Substitutions in a minibinder against an Aliivibrio nuclease

The target is a nuclease from Aliivibrio, and the sequence used here may cover just one domain of it.

Target sequence: MIYTIQEKVITYPEQVLKEWQKGNKDWLPIDLTELVDCKSYFNKYFHECYALTHYLDNGWYGTAFYALGNSATSNSLYDAGRVLLSQYICPVKLSLLKGIRTGLTAGEPELFLFKPDGSLLFVKVQKAGKHLSEAELICLSNIKSVLECEVEIVYVMEGSKTYKPKIYDIKVVQFPNPLGV

The site is largely hydrophobic and takes in a helical face, an exposed strand and the loop that follows that strand. The binder is a miniprotein of 94 residues.

Starting binder: MKNKLDEAYSFSPEELEELGLSKDENGNLTEESKEKLREHFEKSKKFAKEEGVIFSPKQIEYLFENGDYELAYAFMKMGGVIFLNPDSEFFEDQ

Modelled complex:
């Protein structure tokens, strides 16, 4: 089976990030403002939130605050995201992904997105100058394969920077079954 | 739902027969069956190395260490991936 994972670039004006660092978050959906205030100096939230608003403006619903079985993330916002995820994903598939994530710390996409028609999309959010590791790409491949959903990689970059988005063609290969007599 | 999840990872009687595995009277895999699964894992690692298939052997090792043999086999059934247009820069940043 062959499928693709696609990279995408969105850019922000430098001034938007500077205003964010001063606490100016007027472009955020109001329901996210509380979490951002708790983590206002943490650049991770800017790129995730900026990417999230892009997808919300393009007909998606979803969250930047959830976990696919990573037990290290534990606060009320991430717990709400886990509940939301369980509403759209079969429990058996979630348990398989939780097992896949046991002992792994990298590759979990930052955005969980959905549409009213039941379409699912996970988005790995990247900063400029940060390349995906092999482990991260394997994680994205596992999510796409197990959940039979869409997966994208988005680079959130300051507008003066350039990057040519890539497309990954991925072949799933089954191991030979040596247990067959 | 928690117990249903554990049941979802149990080998069916059909899978046990096809794979040449057996369970004891307590429903646990026999030691012979566990060894067969470990041998399958070693052969899968060798196949992956020879064919350039990328997968997560450390995760499967972790599951074996924790006694999660059914889940470890489910991971092995997922196989691995080959990136048909790899960029060496991805693999250098591990």
């Amino acid at each position: 089976m062959i499928y693709t994972i696609q990279e995408k670039v969105i850019t922000y004006p430098e001034q938007v990030l500077k205003e964010w660092q001063k606490g100016n978050k007027d472009w955020l959906p109001i329901d996210l403002t509380e979490l951002v205030d708790c983590k206002s100096y943490f650049n991770k939230y800017f790129h995730e939130c900026y990417a999230l608003t892009h997808y919300l403006d393009n007909g998606w619903y979803g969250t930047a605050f959830y976990a696919l079985g990573n037990s290290a993330t534990s606060n009320s916002l991430y717990d709400a995201g886990r509940v939301l995820l369980s509403q759209y994903i079969c429990p058996v598939k979630l348990s398989l992904l939780k097992g896949i994530r046991t002992g792994l710390t990298a590759g979990e996409p930052e955005l969980f997105l959905f549409k009213p028609d039941g379409s699912l999309l996970f988005v790995k959010v990247q900063k400029a100058g940060k390349h995906l590791s092999e482990a991260e790409l394997i994680c994205l491949s596992n999510i796409k394969s197990v959940l039979e959903c869409e997966v994208e990689i988005v680079y959130v970059m300051e507008g003066s920077k350039t990057y040519k988005p890539k497309i990954y063609d991925i072949k799933v290969v089954q191991f030979p079954n040596p247990l067959g007599v | 739902m928690k117990n249903k999840l554990d049941e979802a990872y149990s080998f069916s009687p059909e899978e046990l027969e096809e794979l040449g595995l057996s369970k004891d009277e307590n429903g646990n895999l026999t030691e012979e069956s566990k060894e067969k699964l470990r041998e399958h894992f070693e052969k899968s690692k060798k196949f992956a190395k020879e064919e350039g298939v990328i997968f997560s052997p450390k995760q499967i090792e972790y599951l074996f260490e924790n006694g999660d043999y059914e889940l470890a086999y489910a991971f092995m059934k997922m196989g691995g991936v080959i990136f048909l247009n790899p960029d060496s820069e991805f693999f250098e940043d591990q």

At the start, the binder's fourth helix lies against target Leu96, Ile100 and Asn142 on the helical face. Binder residues 80 to 84 pair with the target strand through backbone hydrogen bonds to Val173, Lys171 and Asp169, while the binder's second helix meets the target loop from Phe175 to Leu179.

Nothing here has been assayed; all structures and all effects on binding are computed. Each mutant is compared with the parent, meaning the best design so far, and every substitution is in the binder.

Mutant 1. Bearing the substitutions leucine 37 to arginine and leucine 71 to proline, the binder is predicted to bind the target much less strongly. In the parent, Leu37 in the second helix only grazes target Leu179, and Leu71 in the fourth helix rests on target Leu96. The mutant cannot be placed reliably on the target, so its own contacts are unknown. Proline lacks the backbone NH that a helix needs and may distort the fourth helix, although the new charge at position 37 could also contribute. The starting design remains the parent.

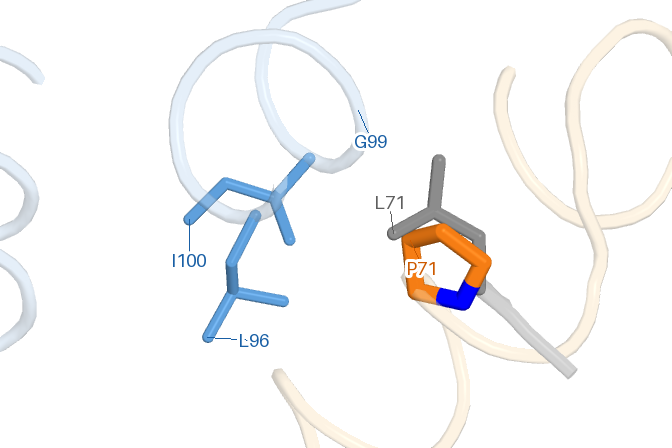
Leucine 71 to proline beside target Leu96, Gly99 and Ile100, with the old side chain in gray, the new one in orange and target residues in blue. Here and below, any dashes link polar atoms that lie close in one sampled model; the discussion ignores those that don't recur across predictions.

Mutant 2. Introduce methionine 76 to arginine and phenylalanine 83 to proline, and what you get is an improvement in predicted binding. Met76, in the fourth helix, hardly reaches target Phe175, whereas Arg76 lies against that ring and hydrogen bonds to the backbone of target Pro176. In the binder's strand, Pro83 keeps only a light touch on target Leu137 and Ile170, which Phe83 had covered. Binder Val81 now meets target Leu137, and binder Leu19 loses target Leu179. The new hydrogen bond may help, or proline may steady the strand in a useful shape, but this mutant cannot separate the two. Both substitutions are carried forward.

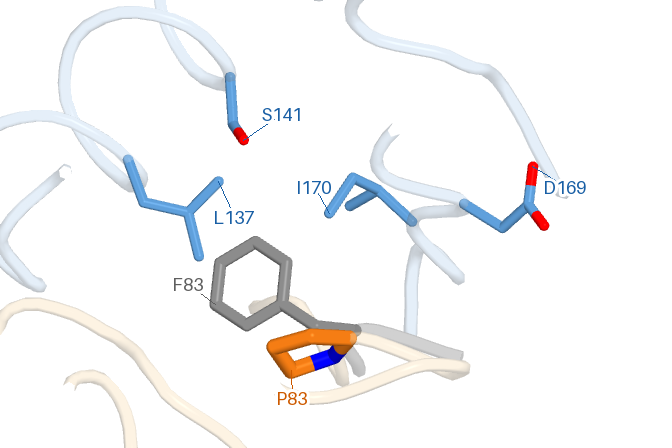
Phenylalanine 83 to proline, with target Leu137, Ser141, Asp169 and Ile170.

Mutant 3. For the variant with isoleucine 54 to tyrosine and serine 56 to tyrosine, the computed affinity declines steeply. Both positions lie in a binder loop facing a target helix, where Ile54 contacts target Glu134 and Ser56 skims target Ile138. No dependable complex emerges for the mutant. Two large aromatic rings may be more than this space can hold, though either could be the problem alone. The parent stands.

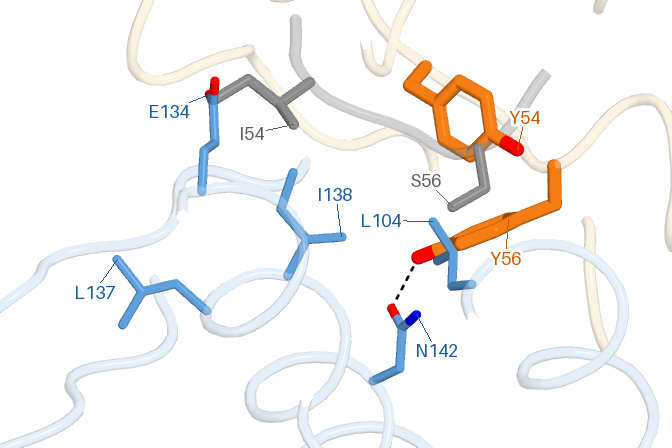
Isoleucine 54 to tyrosine and serine 56 to tyrosine, near target Leu104, Glu134, Leu137, Ile138 and Asn142.

Mutant 4. Bearing tyrosine 9 to tryptophan and glycine 80 to proline, the binder is expected to hold the target far more weakly. The parent's Tyr9, in a loop, leans on target Leu96, and its Gly80 makes a backbone hydrogen bond with target Val173. The mutant's position on the target is uncertain. Proline adds bulk, restricts the backbone and cannot donate a hydrogen bond, so disrupted strand pairing is a plausible cause. The larger ring at position 9 cannot be ruled out, and neither substitution is kept.

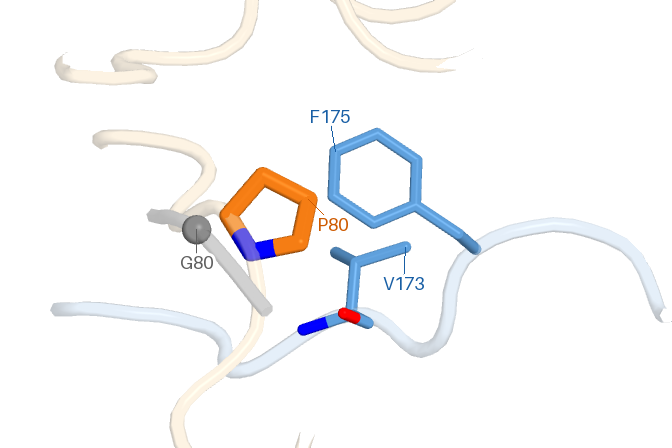
Glycine 80 to proline, next to target Val173 and Phe175.

Mutant 5. Introduce alanine 48 to valine and leucine 84 to phenylalanine, and the result is a large decline in modelled binding. Ala48, in the second helix, sits just within reach of target Phe175. Leu84, immediately after the binder's strand, fits against target Ile2, Asp169 and Lys171 and pairs with the backbone of Asp169. The mutant yields no trustworthy arrangement. Both substitutions stay hydrophobic but add volume, which suggests crowding, and valine also suits a helix less well than alanine. The parent is unchanged.

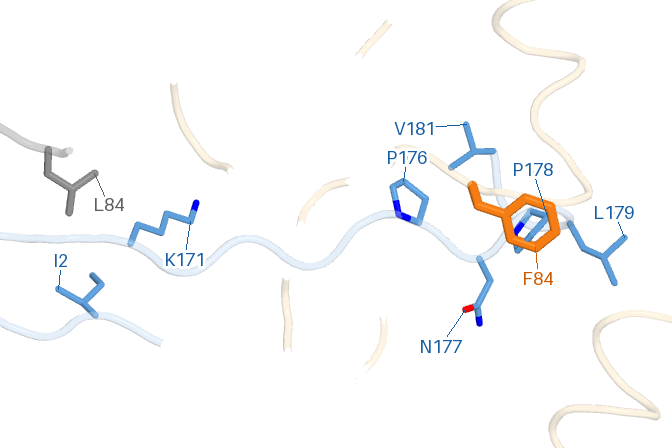
Leucine 84 to phenylalanine, overlaid on the parent's pose, with target residues including Ile2, Lys171 and Pro176 to Leu179.

Mutant 6. For the aspartate 93 to tyrosine variant, the predicted affinity improves. Asp93, in the binder's tail, only brushes target Glu134, and Tyr93 makes no lasting contact with the target. Elsewhere, binder Gln59 loses a hydrogen bond to the backbone of target Gly99 and its packing against target Ile100. These contacts do not explain the gain. Removing a negative charge near a target glutamate may ease repulsion, but that is conjecture. Tyr93 is carried forward.

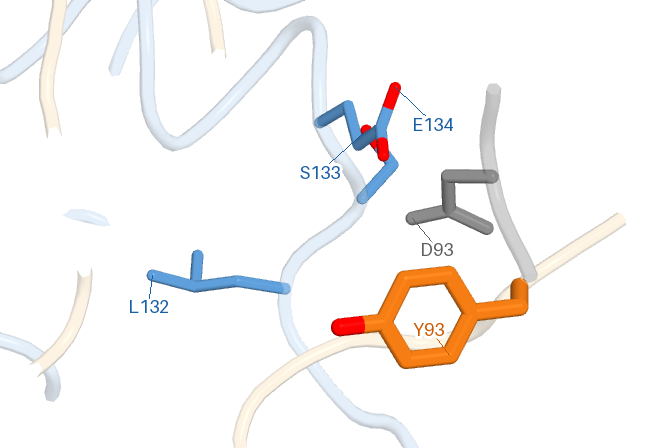
Aspartate 93 to tyrosine, with target Leu132, Ser133 and Glu134.

Mutant 7. Bearing the phenylalanine 75 to leucine substitution, the binder is computed to bind much less strongly. In the parent, Phe75 projects from the fourth helix onto target Ile100 and Asn142. With leucine there, no convincing complex is obtained. Leucine is still hydrophobic, but it is smaller and lacks a flat ring, so it may seat the helix differently in this parent, which has Arg76 next door. The substitution is not kept here.

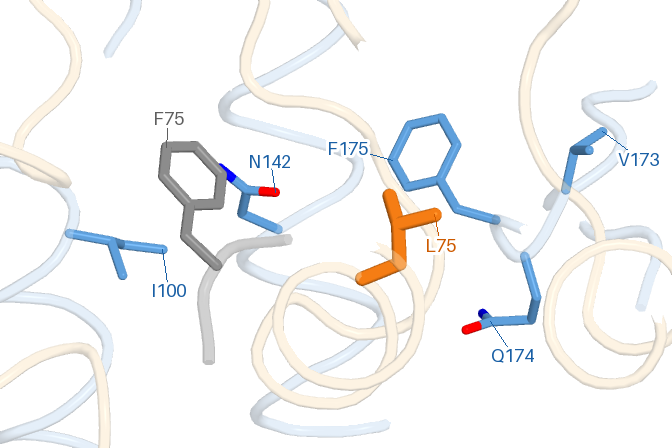
Phenylalanine 75 to leucine, overlaid on the parent's pose, with target Ile100, Asn142 and Val173 to Phe175.

Mutant 8. Introduce phenylalanine 55 to leucine and isoleucine 82 to tyrosine, and predicted binding falls sharply. The parent's loop residue Phe55 lies against target Phe175, while its Ile82 hydrogen bonds backbone to backbone with target Lys171 and sets its side chain on target Val173. The mutant has no well-defined placement. It gives up an aromatic pairing and replaces a compact, strand-favoring side chain with a long ring, and either could account for the loss. Both are dropped.

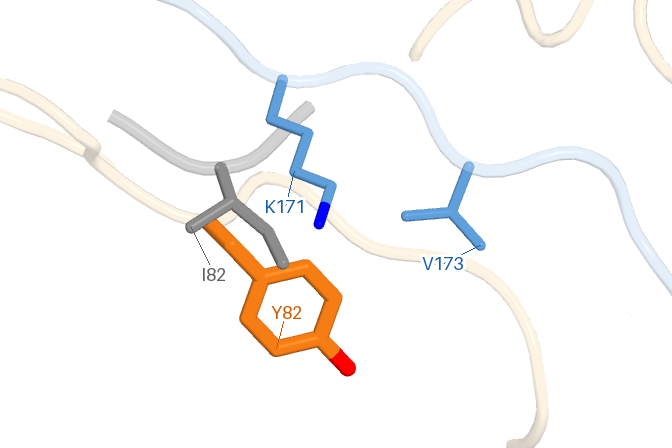
Isoleucine 82 to tyrosine, beside target Lys171 and Val173.

Mutant 9. For the variant with isoleucine 54 to tyrosine and glutamine 59 to histidine, the modelled affinity declines greatly. In the binder loop, Tyr54 keeps the contact with target Glu134 but trades target Ile138 for Leu137. In the third helix, Gln59 hydrogen bonds to the backbones of target Ile100 and Thr102 and touches target Leu104; His59 retains all but the bond to Thr102. Binder Met78 also loses target Asn142. The stiffer histidine may match the target backbone less well. Tyrosine at 54 is suspect too, since it also appears in mutant 3, but neither mutant isolates it. The parent stays.

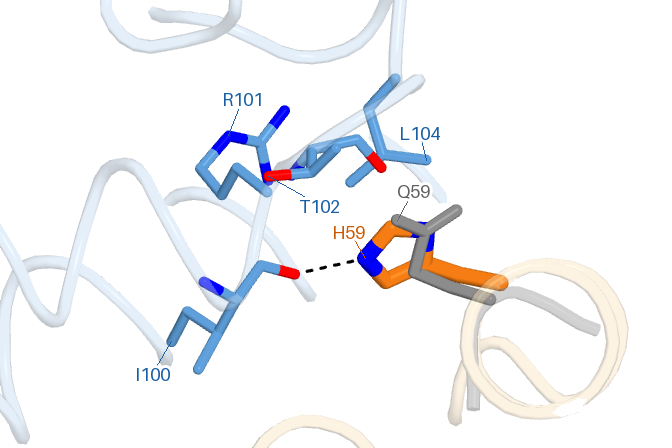
Glutamine 59 to histidine, with target Ile100, Arg101, Thr102 and Leu104.

Mutant 10. Bearing valine 53 to alanine and lysine 77 to arginine, the binder is predicted to bind far less tightly. The parent's Val53, in a loop, covers target Val173, and its Lys77, in the fourth helix, makes only glancing contact with target Gln174. The mutant's contacts cannot be read with confidence. Since lysine to arginine preserves the charge, lost hydrophobic cover at position 53 seems the likelier cause, though it is not tested alone. Neither substitution goes forward.

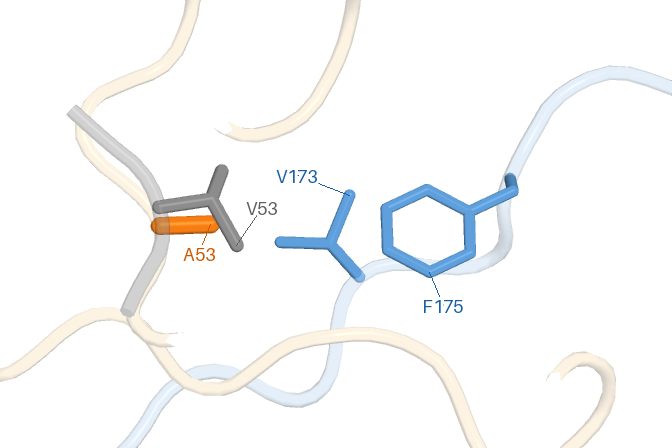
Valine 53 to alanine, near target Val173 and Phe175.

Mutant 11. Introduce alanine 74 to arginine, and what you get is a steep decline in computed binding. Ala74 lies on the fourth helix, just touching target Leu96, and the mutant finds no reliable fit. A long, charged side chain probably has neither room nor a polar partner on this hydrophobic patch. A light contact evidently need not mean that a position is free to vary. The parent keeps Ala74.

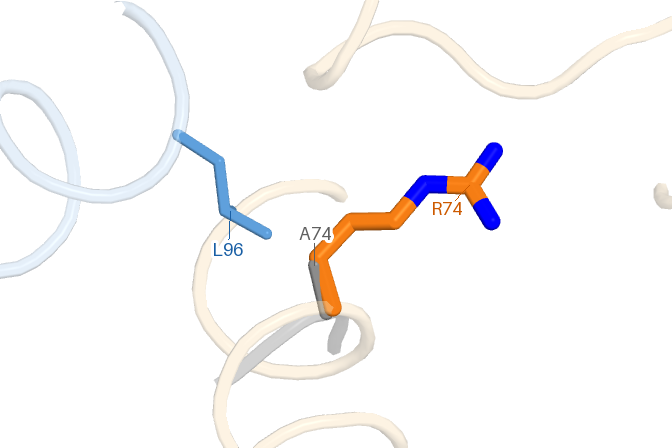
Alanine 74 to arginine, overlaid on the parent's pose, beside target Leu96.

Mutant 12. For the variant with phenylalanine 75 to leucine and arginine 76 to methionine, the predicted affinity improves. On the fourth helix, Leu75 holds on to target Ile100 but lets go of Asn142. Met76, the starting residue, gives up arginine's hydrogen bond to target Pro176 and most of its contact with Phe175. Binder Val81 gains target Val172. Mutant 7 differs from this one only in having Arg76, so methionine is clearly the better neighbor for Leu75. The local contacts do not show why; perhaps the pair lets the helix and strand settle together more comfortably. Both substitutions are carried forward.

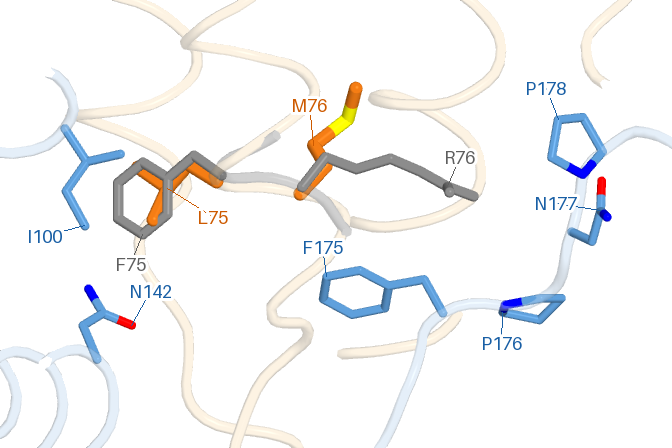
Phenylalanine 75 to leucine and arginine 76 to methionine, with target Ile100, Asn142 and Phe175 to Pro178.

Mutant 13. Bearing the phenylalanine 47 to leucine substitution, the binder is expected to bind with about the same strength. From the second helix, Phe47 spans target Val173, Phe175 and Pro176, whereas Leu47 reaches only Pro176. However, binder Ala48 and Val53 now close onto target Phe175, and binder Asn85 gains a hydrogen bond to the backbone of target Ile167. These gains may offset the missing ring. With no clear advantage to the change, the parent retains Phe47.

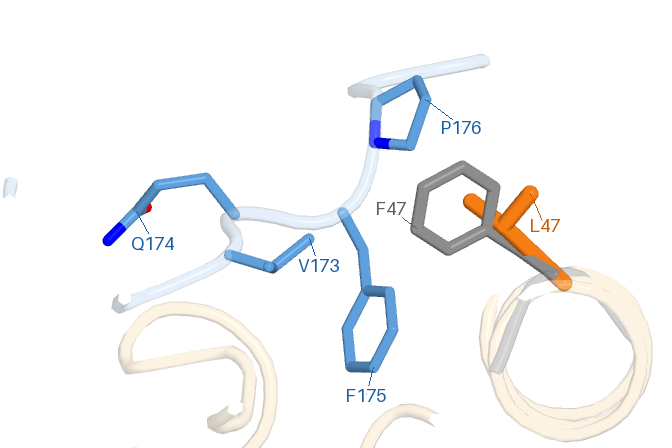
Phenylalanine 47 to leucine, with target Val173, Gln174, Phe175 and Pro176.

Mutant 14. Introduce glycine 80 to glutamine, and the prediction is a large drop in binding. The parent's Gly80 pairs with the backbone of target Val173, and the mutant gives no credible bound structure. Unlike the proline of mutant 4, glutamine keeps its backbone NH, so that group alone is not enough. The position probably lacks room for a side chain or needs a backbone shape that glycine adopts most easily, and either reading fits both mutants. Gly80 stays.

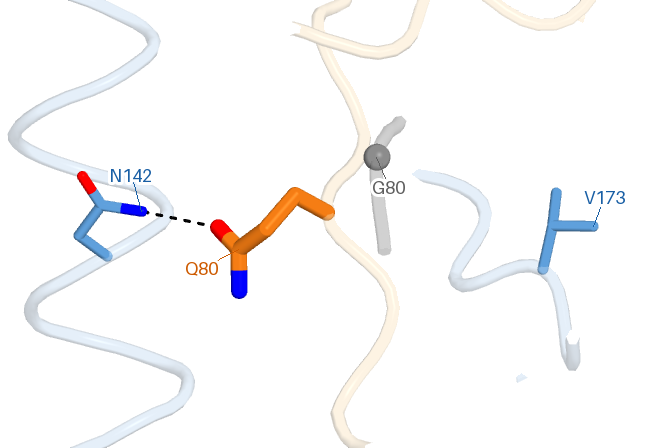
Glycine 80 to glutamine, near target Asn142 and Val173.

Mutant 15. For the variant with glycine 79 to phenylalanine and leucine 84 to aspartate, the computed affinity declines sharply. Gly79 links the fourth helix to the binder's strand and passes lightly over target Val173, Gln174 and Phe175. Binder Leu84 sits among target Ile2, Asp169 and Lys171. How the mutant would dock is unresolved. A ring at 79 may crowd the turn, and aspartate at 84 would replace hydrophobic packing with a negative charge near target Asp169. The two effects cannot be separated, and the parent is retained.

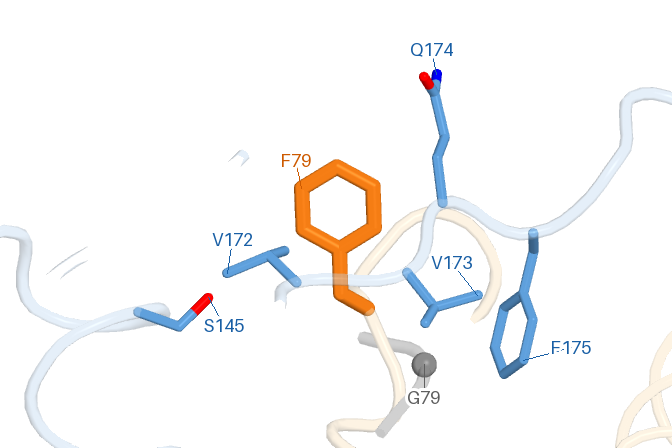
Glycine 79 to phenylalanine, with target Ser145 and Val172 to Phe175.

The best design overall is mutant 12. It differs from the start by phenylalanine 75 to leucine, phenylalanine 83 to proline and aspartate 93 to tyrosine, with position 76 back at methionine. It is predicted to bind far better than the starting design, and its interface is modelled with confidence.

Final binder: MKNKLDEAYSFSPEELEELGLSKDENGNLTEESKEKLREHFEKSKKFAKEEGVIFSPKQIEYLFENGDYELAYALMKMGGVIPLNPDSEFFEYQ

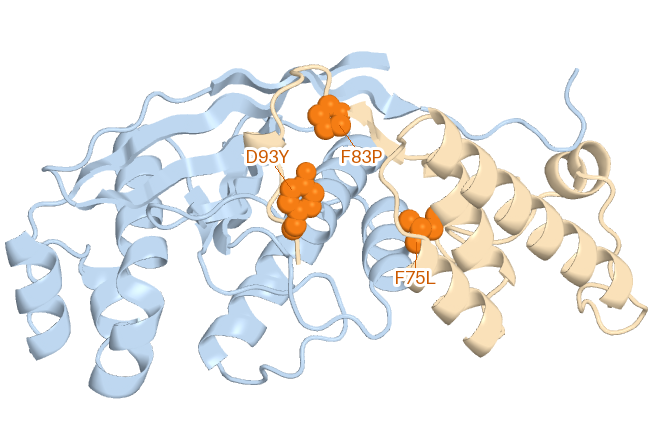
The whole final complex, with the target in pale blue, the binder in pale orange and the side chains that differ from the start as orange spheres.

Against this target, the predictions favor a short binder strand paired with the backbone of target Asp169, Lys171 and Val173. That segment does best with glycine at 80 and aliphatic side chains at 81, 82 and 84, and it accommodates proline at 83. On the target's helical face, the favored design presents hydrophobic Leu71, Leu75 and Met78, keeps position 74 small, and uses Gln59 to hydrogen bond to the target backbone. Binder positions 75 and 76 are best chosen together, since leucine at 75 is favored beside methionine and strongly disfavored beside arginine. Binder Val53, Phe55 and either phenylalanine or leucine at 47 cover the target from Val173 to Pro176, and in the binder's tail tyrosine is preferred to aspartate at 93.

The clearest changes to avoid are long side chains at binder positions 74 and 80. With less certainty, because the evidence comes from paired substitutions, the predictions also disfavor proline in the fourth helix, smaller side chains at 53 and 55, aromatic rings at 54, 56, 79, 82 and 84, and a negative charge at 84.